Reading a nanobody interface on a plant autophagy-related protein

The target, an autophagy-related protein from flowering plants, has this sequence: MMAKTSSFKLEHPLEKRQSEADRIREKYPDRIPVIVEKAERSDIPDIDKKKYLVPADLTVGQFVYVVRKRIKLSAEKAIFIFVKNTLPPTAALMSAIYEENKDEDGFLYMTYSGENTFGLH

The starting binder, a nanobody of 126 residues, has this one: EVQLVESGGGLVQPGGSLRLSCAASGFNSSDSLMYWVRQAPGKGLEWVATITDDGSEKYYVDSVKGRFTISRDNAKKSLYLQMNSLRAEDTAVYYCARLDTQPLPGNTIDPYESYRGQGTLVTVSS

Predicted structure:
Amino acid sequence: MMAKTSSFKLEHPLEKRQSEADRIREKYPDRIPVIVEKAERSDIPDIDKKKYLVPADLTVGQFVYVVRKRIKLSAEKAIFIFVKNTLPPTAALMSAIYEENKDEDGFLYMTYSGENTFGLH
Amino acid sequence: EVQLVESGGGLVQPGGSLRLSCAASGFNSSDSLMYWVRQAPGKGLEWVATITDDGSEKYYVDSVKGRFTISRDNAKKSLYLQMNSLRAEDTAVYYCARLDTQPLPGNTIDPYESYRGQGTLVTVSS
């Protein structure tokens, strides 16, 4: 299955996305601007907002918990969060993930799924 | 005004134990991840342990697993770190920290806040 372009990228021109991320980073230099979207064809609950501003010293695992709470996922259901189709280490800092994986627009893009195999359906 | 106040640090010999406490005040709810980070002399911050808002899940950095135990008492608004079998490399300033799992009000972006106390020094030395 081919990688799908982010819905946020389809809805907003690059110039506007860059301007917003630049403004956010200037005003909040210790924060990470993140776009969170559901993987296509996953049966996990939808998320109603895509834009998050998170502390740079948060771990990936801590952010996964935030997303889990946001979508109100039942405790027995798994959630996986991907960056560029790869599961980041849960102990890694969001700041480190951001510096290695930020988009040209200045946002970090993350995709969540109920399945450990991103995009295979 | 929100506050996190750590206590319980001190000087201890290798193999010893300490119990750190953190008193939280001014927060509207217990909807939070609570965690400990530490900063050794001349080093950056290292995440140590996290506990979920209801206390049901606990996570540790590999270097402390089996030696440290995180716990919380939501009625007392307190976070604890029981540190056993201490080693010289555990010497650091230990910070209590909190991530609110409910975002601040926002128009276009949902900001999540974290908070960190002033720290308590733990020195492990012969």
């Amino acid at each position: 299955m081919m990688a799908k372009t982010s819905s946020f990228k389809l809805e907003h021109p690059l110039e506007k996305r860059q301007s917003e991320a630049d403004r956010i980073r200037e005003k909040y230099p210790d924060r990470i601007p993140v776009i969170v979207e559901k993987a296509e064809r996953s049966d996990i609950p939808d998320i109603d907002k895509k834009k998050y501003l998170v502390p740079a010293d948060l771990t990936v695992g801590q952010f996964v918990y935030v997303v889990r709470k946001r979508i109100k996922l039942s405790a027995e259901k798994a959630i996986f969060i991907f960056v560029k189709n790869t599961l980041p280490p849960t102990a890694a800092l969001m700041s480190a993930i951001y510096e290695e994986n930020k988009d040209e627009d200045g946002f970090l893009y993350m995709t969540y799924s109920g399945e450990n195999t991103f995009g295979l359906h | 005004e929100v506050q996190l106040v750590e206590s319980g640090g001190g000087l201890v010999q290798p193999g010893g134990s300490l119990r750190l406490s953190c008193a939280a005040s001014g927060f509207n709810s217990s909807d939070s991840l609570m965690y400990w980070v530490r900063q050794a002399p001349g080093k950056g911050l290292e995440w140590v342990a996290t506990i979920t808002d209801d206390g049901s899940e606990k996570y540790y950095v590999d270097s402390v697993k089996g030696r440290f135990t995180i716990s919380r008492d939501n009625a007392k608004k307190s976070l604890y770190l029981q540190m056993n079998s201490l080693r010289a490399e555990d010497t650091a300033v230990y910070y209590c920290a909190r991530l609110d799992t409910q975002p601040l009000p926002g128009n276009t972006i949902d900001p999540y806040e974290s908070y960190r106390g002033q720290g308590t020094l733990v020195t492990v030395s012969s």

The site spans a target strand carrying Lys51, Tyr52 and Leu53 and a helix carrying Gln62, Tyr65, Val66, Lys69 and Arg70, a mix of hydrophobic surface and positive charge. The binder's third binding loop, CDR3, pairs its backbone with the strand, while CDR1 and CDR2 meet the helix. Numbering runs sequentially along each chain and follows no antibody scheme.

All structures and binding outcomes here are computed, and none has been measured. Each round mutates the best design so far, called the reference, and compares the variant with it.

Does Asp53Arg in CDR2 give the binder better affinity than the starting design has? No, predicted affinity is far poorer. Asp53 forms a hydrogen bond with target Tyr65 and a salt bridge with target Lys69, whereas the arginine variant cannot be placed reliably on the target. Reversing the charge probably turns attraction to that lysine into repulsion.

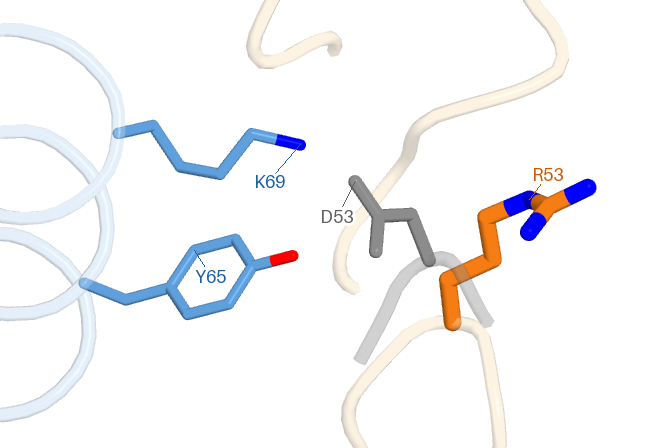
Asp53Arg with target Tyr65 and Lys69, showing the old side chain in gray, the new one in orange and target residues in blue. Dashes in these pictures mark polar contacts in a single prediction; the text goes by what most predictions agree on, which may be fewer bonds.

Would Thr108Trp in CDR3 disrupt binding? No, it greatly enhances predicted binding. The threonine only grazes target Lys51, but the tryptophan nestles among target Glu20, Ile24, Pro33, Lys51, Tyr52, Leu53 and Phe107. Its broad ring appears to fill a largely hydrophobic pocket that threonine leaves empty.

The binder also shifts. Its Tyr59 reaches target Thr90, its Gly106 backbone bonds to target Lys51, and its Thr101 moves from target Tyr65 to Val66, while its Leu99 leaves target Pro55. This variant becomes the reference.

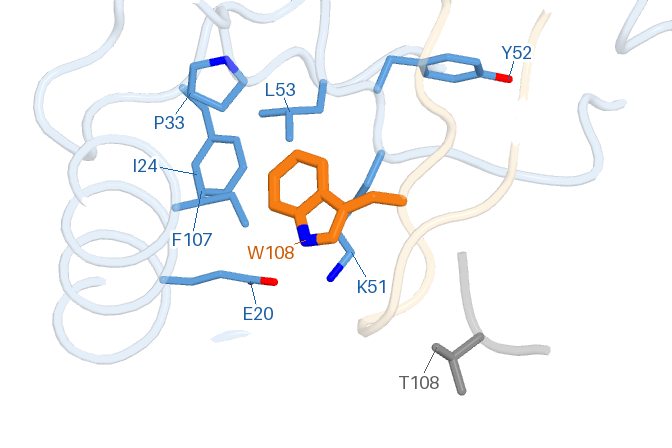
Thr108Trp with target Glu20, Ile24, Pro33, Lys51, Tyr52, Leu53 and Phe107, the old binder overlaid on the new pose.

Does Trp108Gly reduce the binder's affinity? Yes, computed affinity falls sharply. All of the ring's packing goes, and the glycine offers only a backbone hydrogen bond to target Lys51. The pose shifts again, and binder Tyr59 and Gly106 lose their new contacts. Like threonine, glycine seems too small for the pocket, and Trp108 stays.

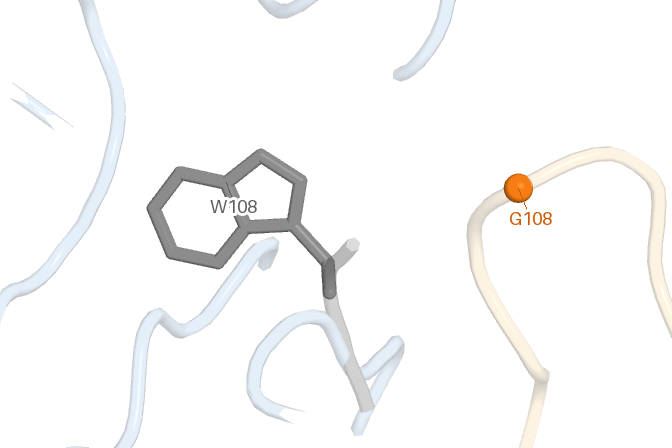
Trp108Gly, the old binder overlaid on the new pose, with no target residue near enough to draw.

Does Ser32Gly in CDR1 improve recognition of the target? No, modelled recognition worsens. Both residues merely brush target Tyr65, and binder Glu57 even gains a salt bridge with target Arg68, so the contacts do not explain the decline.

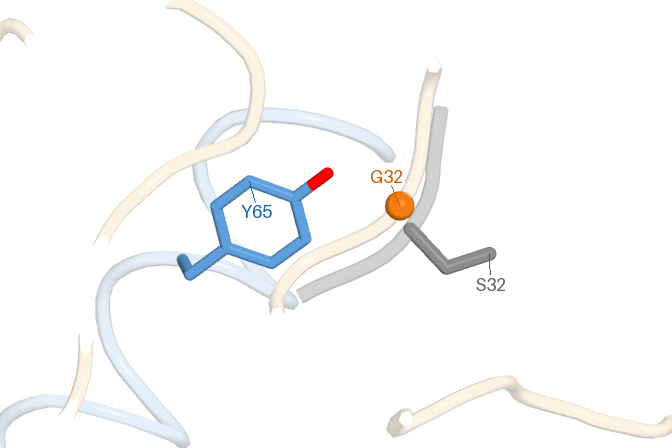
Ser32Gly beside target Tyr65.

Does Tyr35Val in CDR1 make this a better binder? No, it is predicted to make a far worse one. Neither side chain does more than skim target Gln62, but the surroundings change. Binder Trp47, Thr52 and Asp53 lose contacts with target Ala91, Tyr65 and Lys69, respectively, and new contacts from binder Asp31 and Leu99 evidently do not compensate. The tyrosine may brace its neighbours in their binding positions.

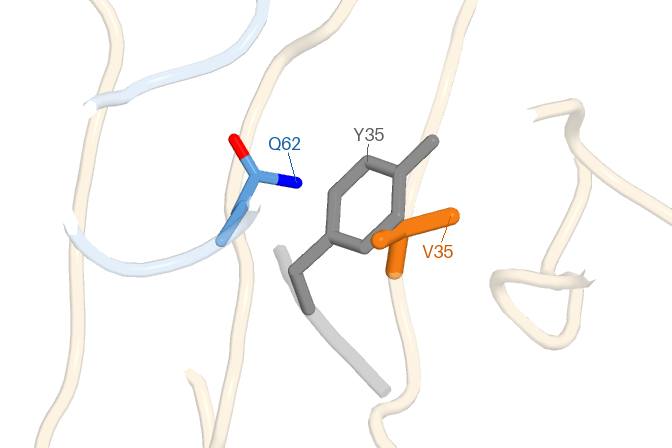
Tyr35Val beside target Gln62.

Does Leu33Val/Leu104Asn give better affinity than the reference has? No, expected affinity is much poorer. In CDR1, Leu33 lies against target Gln62 and Tyr65 and bonds to the latter through its backbone. In CDR3, Leu104 has only glancing contact with target Tyr28 and Leu53. The variant yields no dependable pose. Shortening residue 33 could loosen the fit against the helix, but the effects of the two mutations cannot be separated.

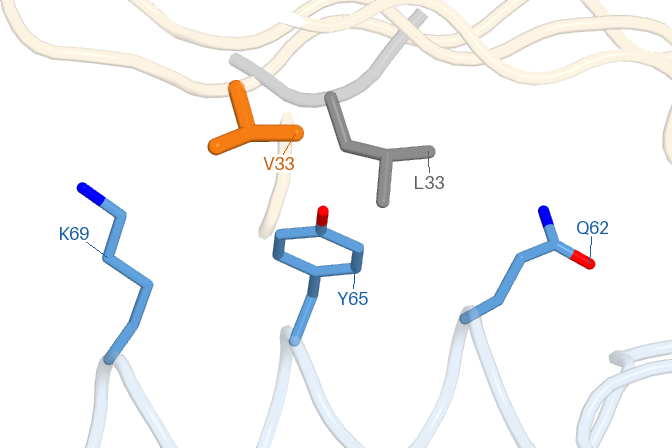
Leu33Val with target Gln62, Tyr65 and Lys69.

Would Leu99Phe in CDR3 disrupt binding? Yes, modelled binding is badly disrupted. The leucine rests on target Leu58, while the phenylalanine meets target Gln62 and Val66 instead, and binder Pro111 loses touch with target Pro55. Both side chains are hydrophobic, so the likely trouble is the size and shape of the rigid ring.

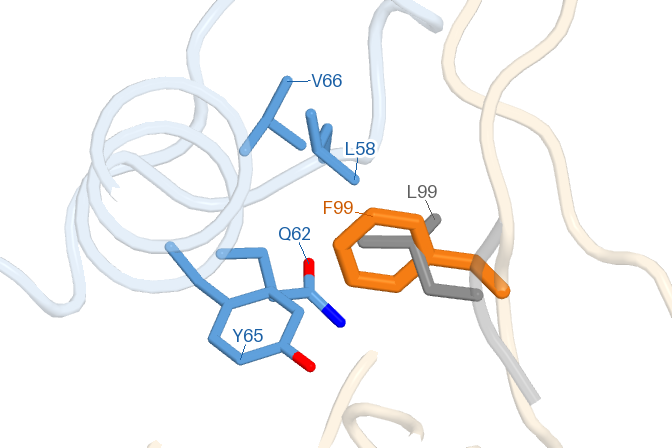
Leu99Phe with target Leu58, Gln62, Tyr65 and Val66.

Does Ile109Tyr in CDR3 lower affinity? Yes, predicted affinity drops steeply. The isoleucine sits against target Lys49, Tyr52 and Arg70, and its backbone pairs with that of target Lys51 and Leu53. Tyrosine keeps the pairing and adds a hydrogen bond to Arg70, but gives up the packing against Lys49. Elsewhere, binder Leu104 settles onto target Tyr28. A compact hydrophobic fit seems to matter more than these additions.

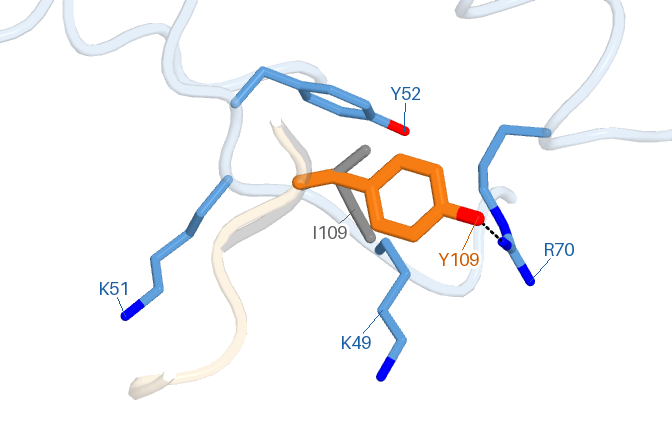
Ile109Tyr with target Lys49, Lys51, Tyr52 and Arg70.

Does Asp110Glu in CDR3 confer improved recognition? Yes, computed recognition improves. Both acids form a salt bridge with target Arg31, and binder Pro111 now also reaches target Phe63. Glutamate's extra methylene may let the charges pair while the loop sits more comfortably. Glu110 joins Trp108 in the reference.

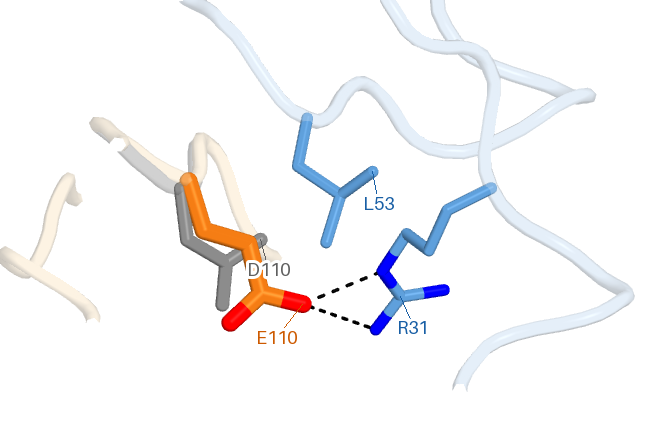
Asp110Glu with target Arg31 and Leu53.

Does Ser32Gly make a better binder now that Glu110 is present? No, the prediction is again for a worse one. The faint contact with target Tyr65 is unchanged and offers no explanation, though glycine might leave CDR1 more flexible.

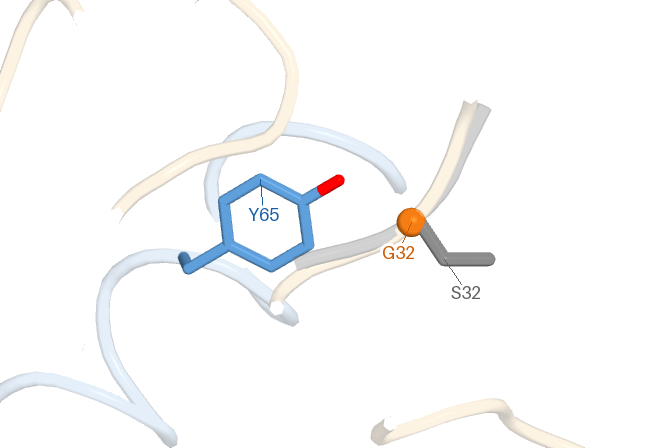
Ser32Gly near target Tyr65.

Does Asp54Glu/Leu104Thr raise affinity above that of the reference? No, modelled affinity is far poorer. In CDR2, residue 54 scarcely reaches target Ala75 with either acid. Leu104 leans on target Tyr28, whereas the smaller, more polar threonine has no lasting target contact. That lost packing may matter, but this round alone cannot apportion the blame.

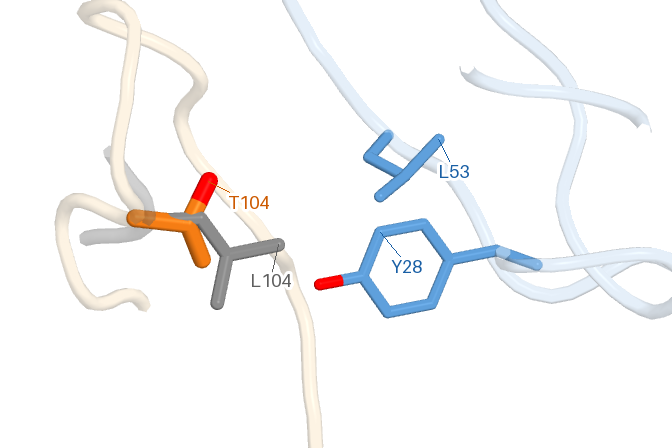
Leu104Thr with target Tyr28 and Leu53.

Would Ile109Arg disturb binding? Yes, predicted binding suffers severely. Where isoleucine pairs with the target strand and fits against target Lys49, Tyr52 and Arg70, the arginine variant has no trustworthy placement. A positive charge probably sits badly between two basic residues, and arginine, like tyrosine, may also be too large.

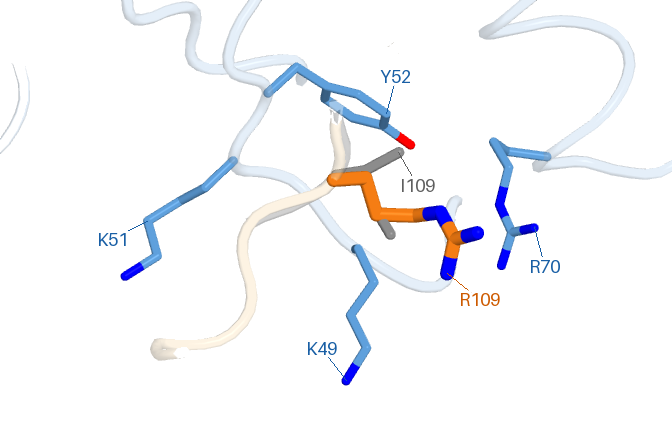
Ile109Arg with target Lys49, Lys51, Tyr52 and Arg70.

Does Asp54Glu on its own reduce affinity? Yes, computed affinity decreases greatly. Either residue only grazes target Ala75, so the contacts leave the cause open. This mutation is enough for a large loss without Leu104Thr, whose own effect remains unknown. The same substitution that helps at position 110 is costly here.

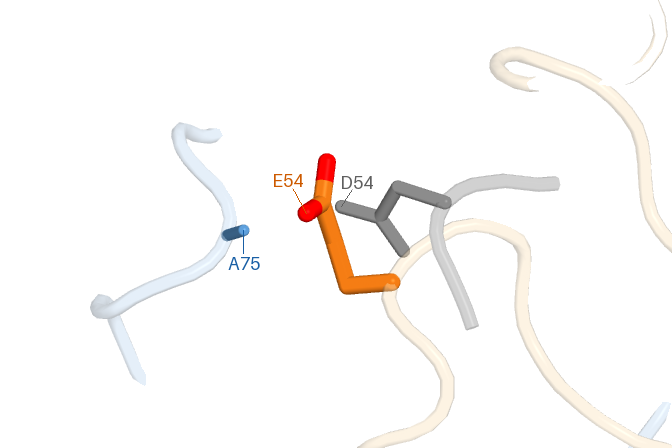
Asp54Glu beside target Ala75.

Does Ser29Phe/Ser32Gly in CDR1 improve recognition? Yes, predicted recognition improves, and both mutations enter the reference. Residue 29 has no stable target contact before or after, and residue 32 still just brushes target Tyr65. Farther off, binder Leu99 gains packing against target Gln62, and binder Pro111 leaves target Phe63.

Since Ser32Gly alone worsens the same reference, Phe29 appears to make the difference, perhaps by shaping the loop. The contacts give no clear mechanism, and whether Phe29 needs Gly32 is untested.

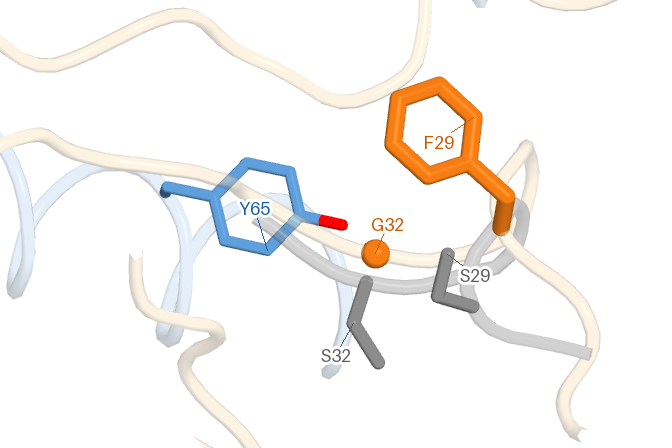
Ser29Phe/Ser32Gly with target Tyr65.

Does Tyr35Thr make this a better binder? No, it is expected to be a much worse one. Threonine forms a hydrogen bond with target Gln62, which tyrosine hardly reaches, and binder Pro111 regains target Phe63. Yet binder Trp47 loses target Ala91, just as it does with valine at position 35. This again suggests that the large ring supports the binding surface, and Tyr35 stays.

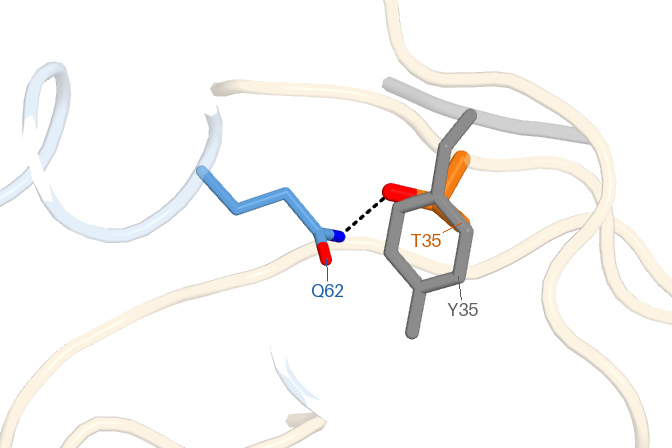
Tyr35Thr beside target Gln62.

The best design overall carries Ser29Phe/Ser32Gly/Thr108Trp/Asp110Glu, has a confidently modelled interface and is predicted to bind far better than the start. Its sequence is: EVQLVESGGGLVQPGGSLRLSCAASGFNFSDGLMYWVRQAPGKGLEWVATITDDGSEKYYVDSVKGRFTISRDNAKKSLYLQMNSLRAEDTAVYYCARLDTQPLPGNWIEPYESYRGQGTLVTVSS

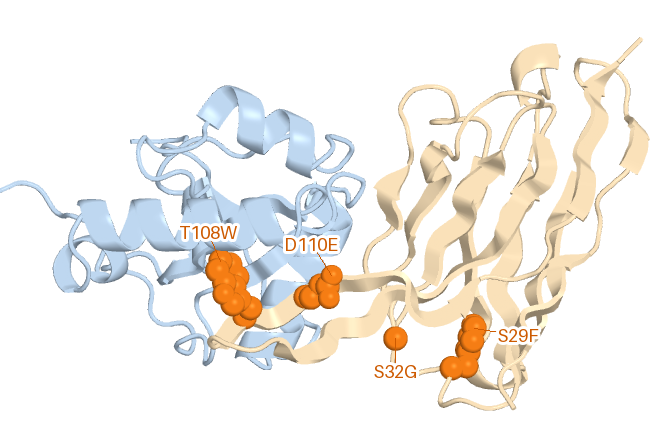
The whole final complex, with the target in pale blue, the binder in pale orange and the side chains that differ from the start as orange spheres.

Against this target, the predictions favor a large aromatic side chain at binder position 108, where tryptophan fills the pocket around target Ile24, Pro33, Leu53 and Phe107. Next to it they favor a compact, hydrophobic isoleucine at 109, with its backbone paired to the target strand, and glutamate over aspartate at 110, facing target Arg31. Toward the helix, they favor binder Leu99 against target Leu58 and binder Asp53 opposite target Lys69, and the best design keeps its Leu33 against target Gln62 and Tyr65. Binder Tyr35, Asp54 and the Phe29/Gly32 pair are preferred despite little direct contact.

The predictions argue against placing positive charge beside the target's lysines and arginines, shrinking binder residue 108 or 35, putting aromatic rings at 99 or 109, lengthening the acid at 54, and using Gly32 without Phe29.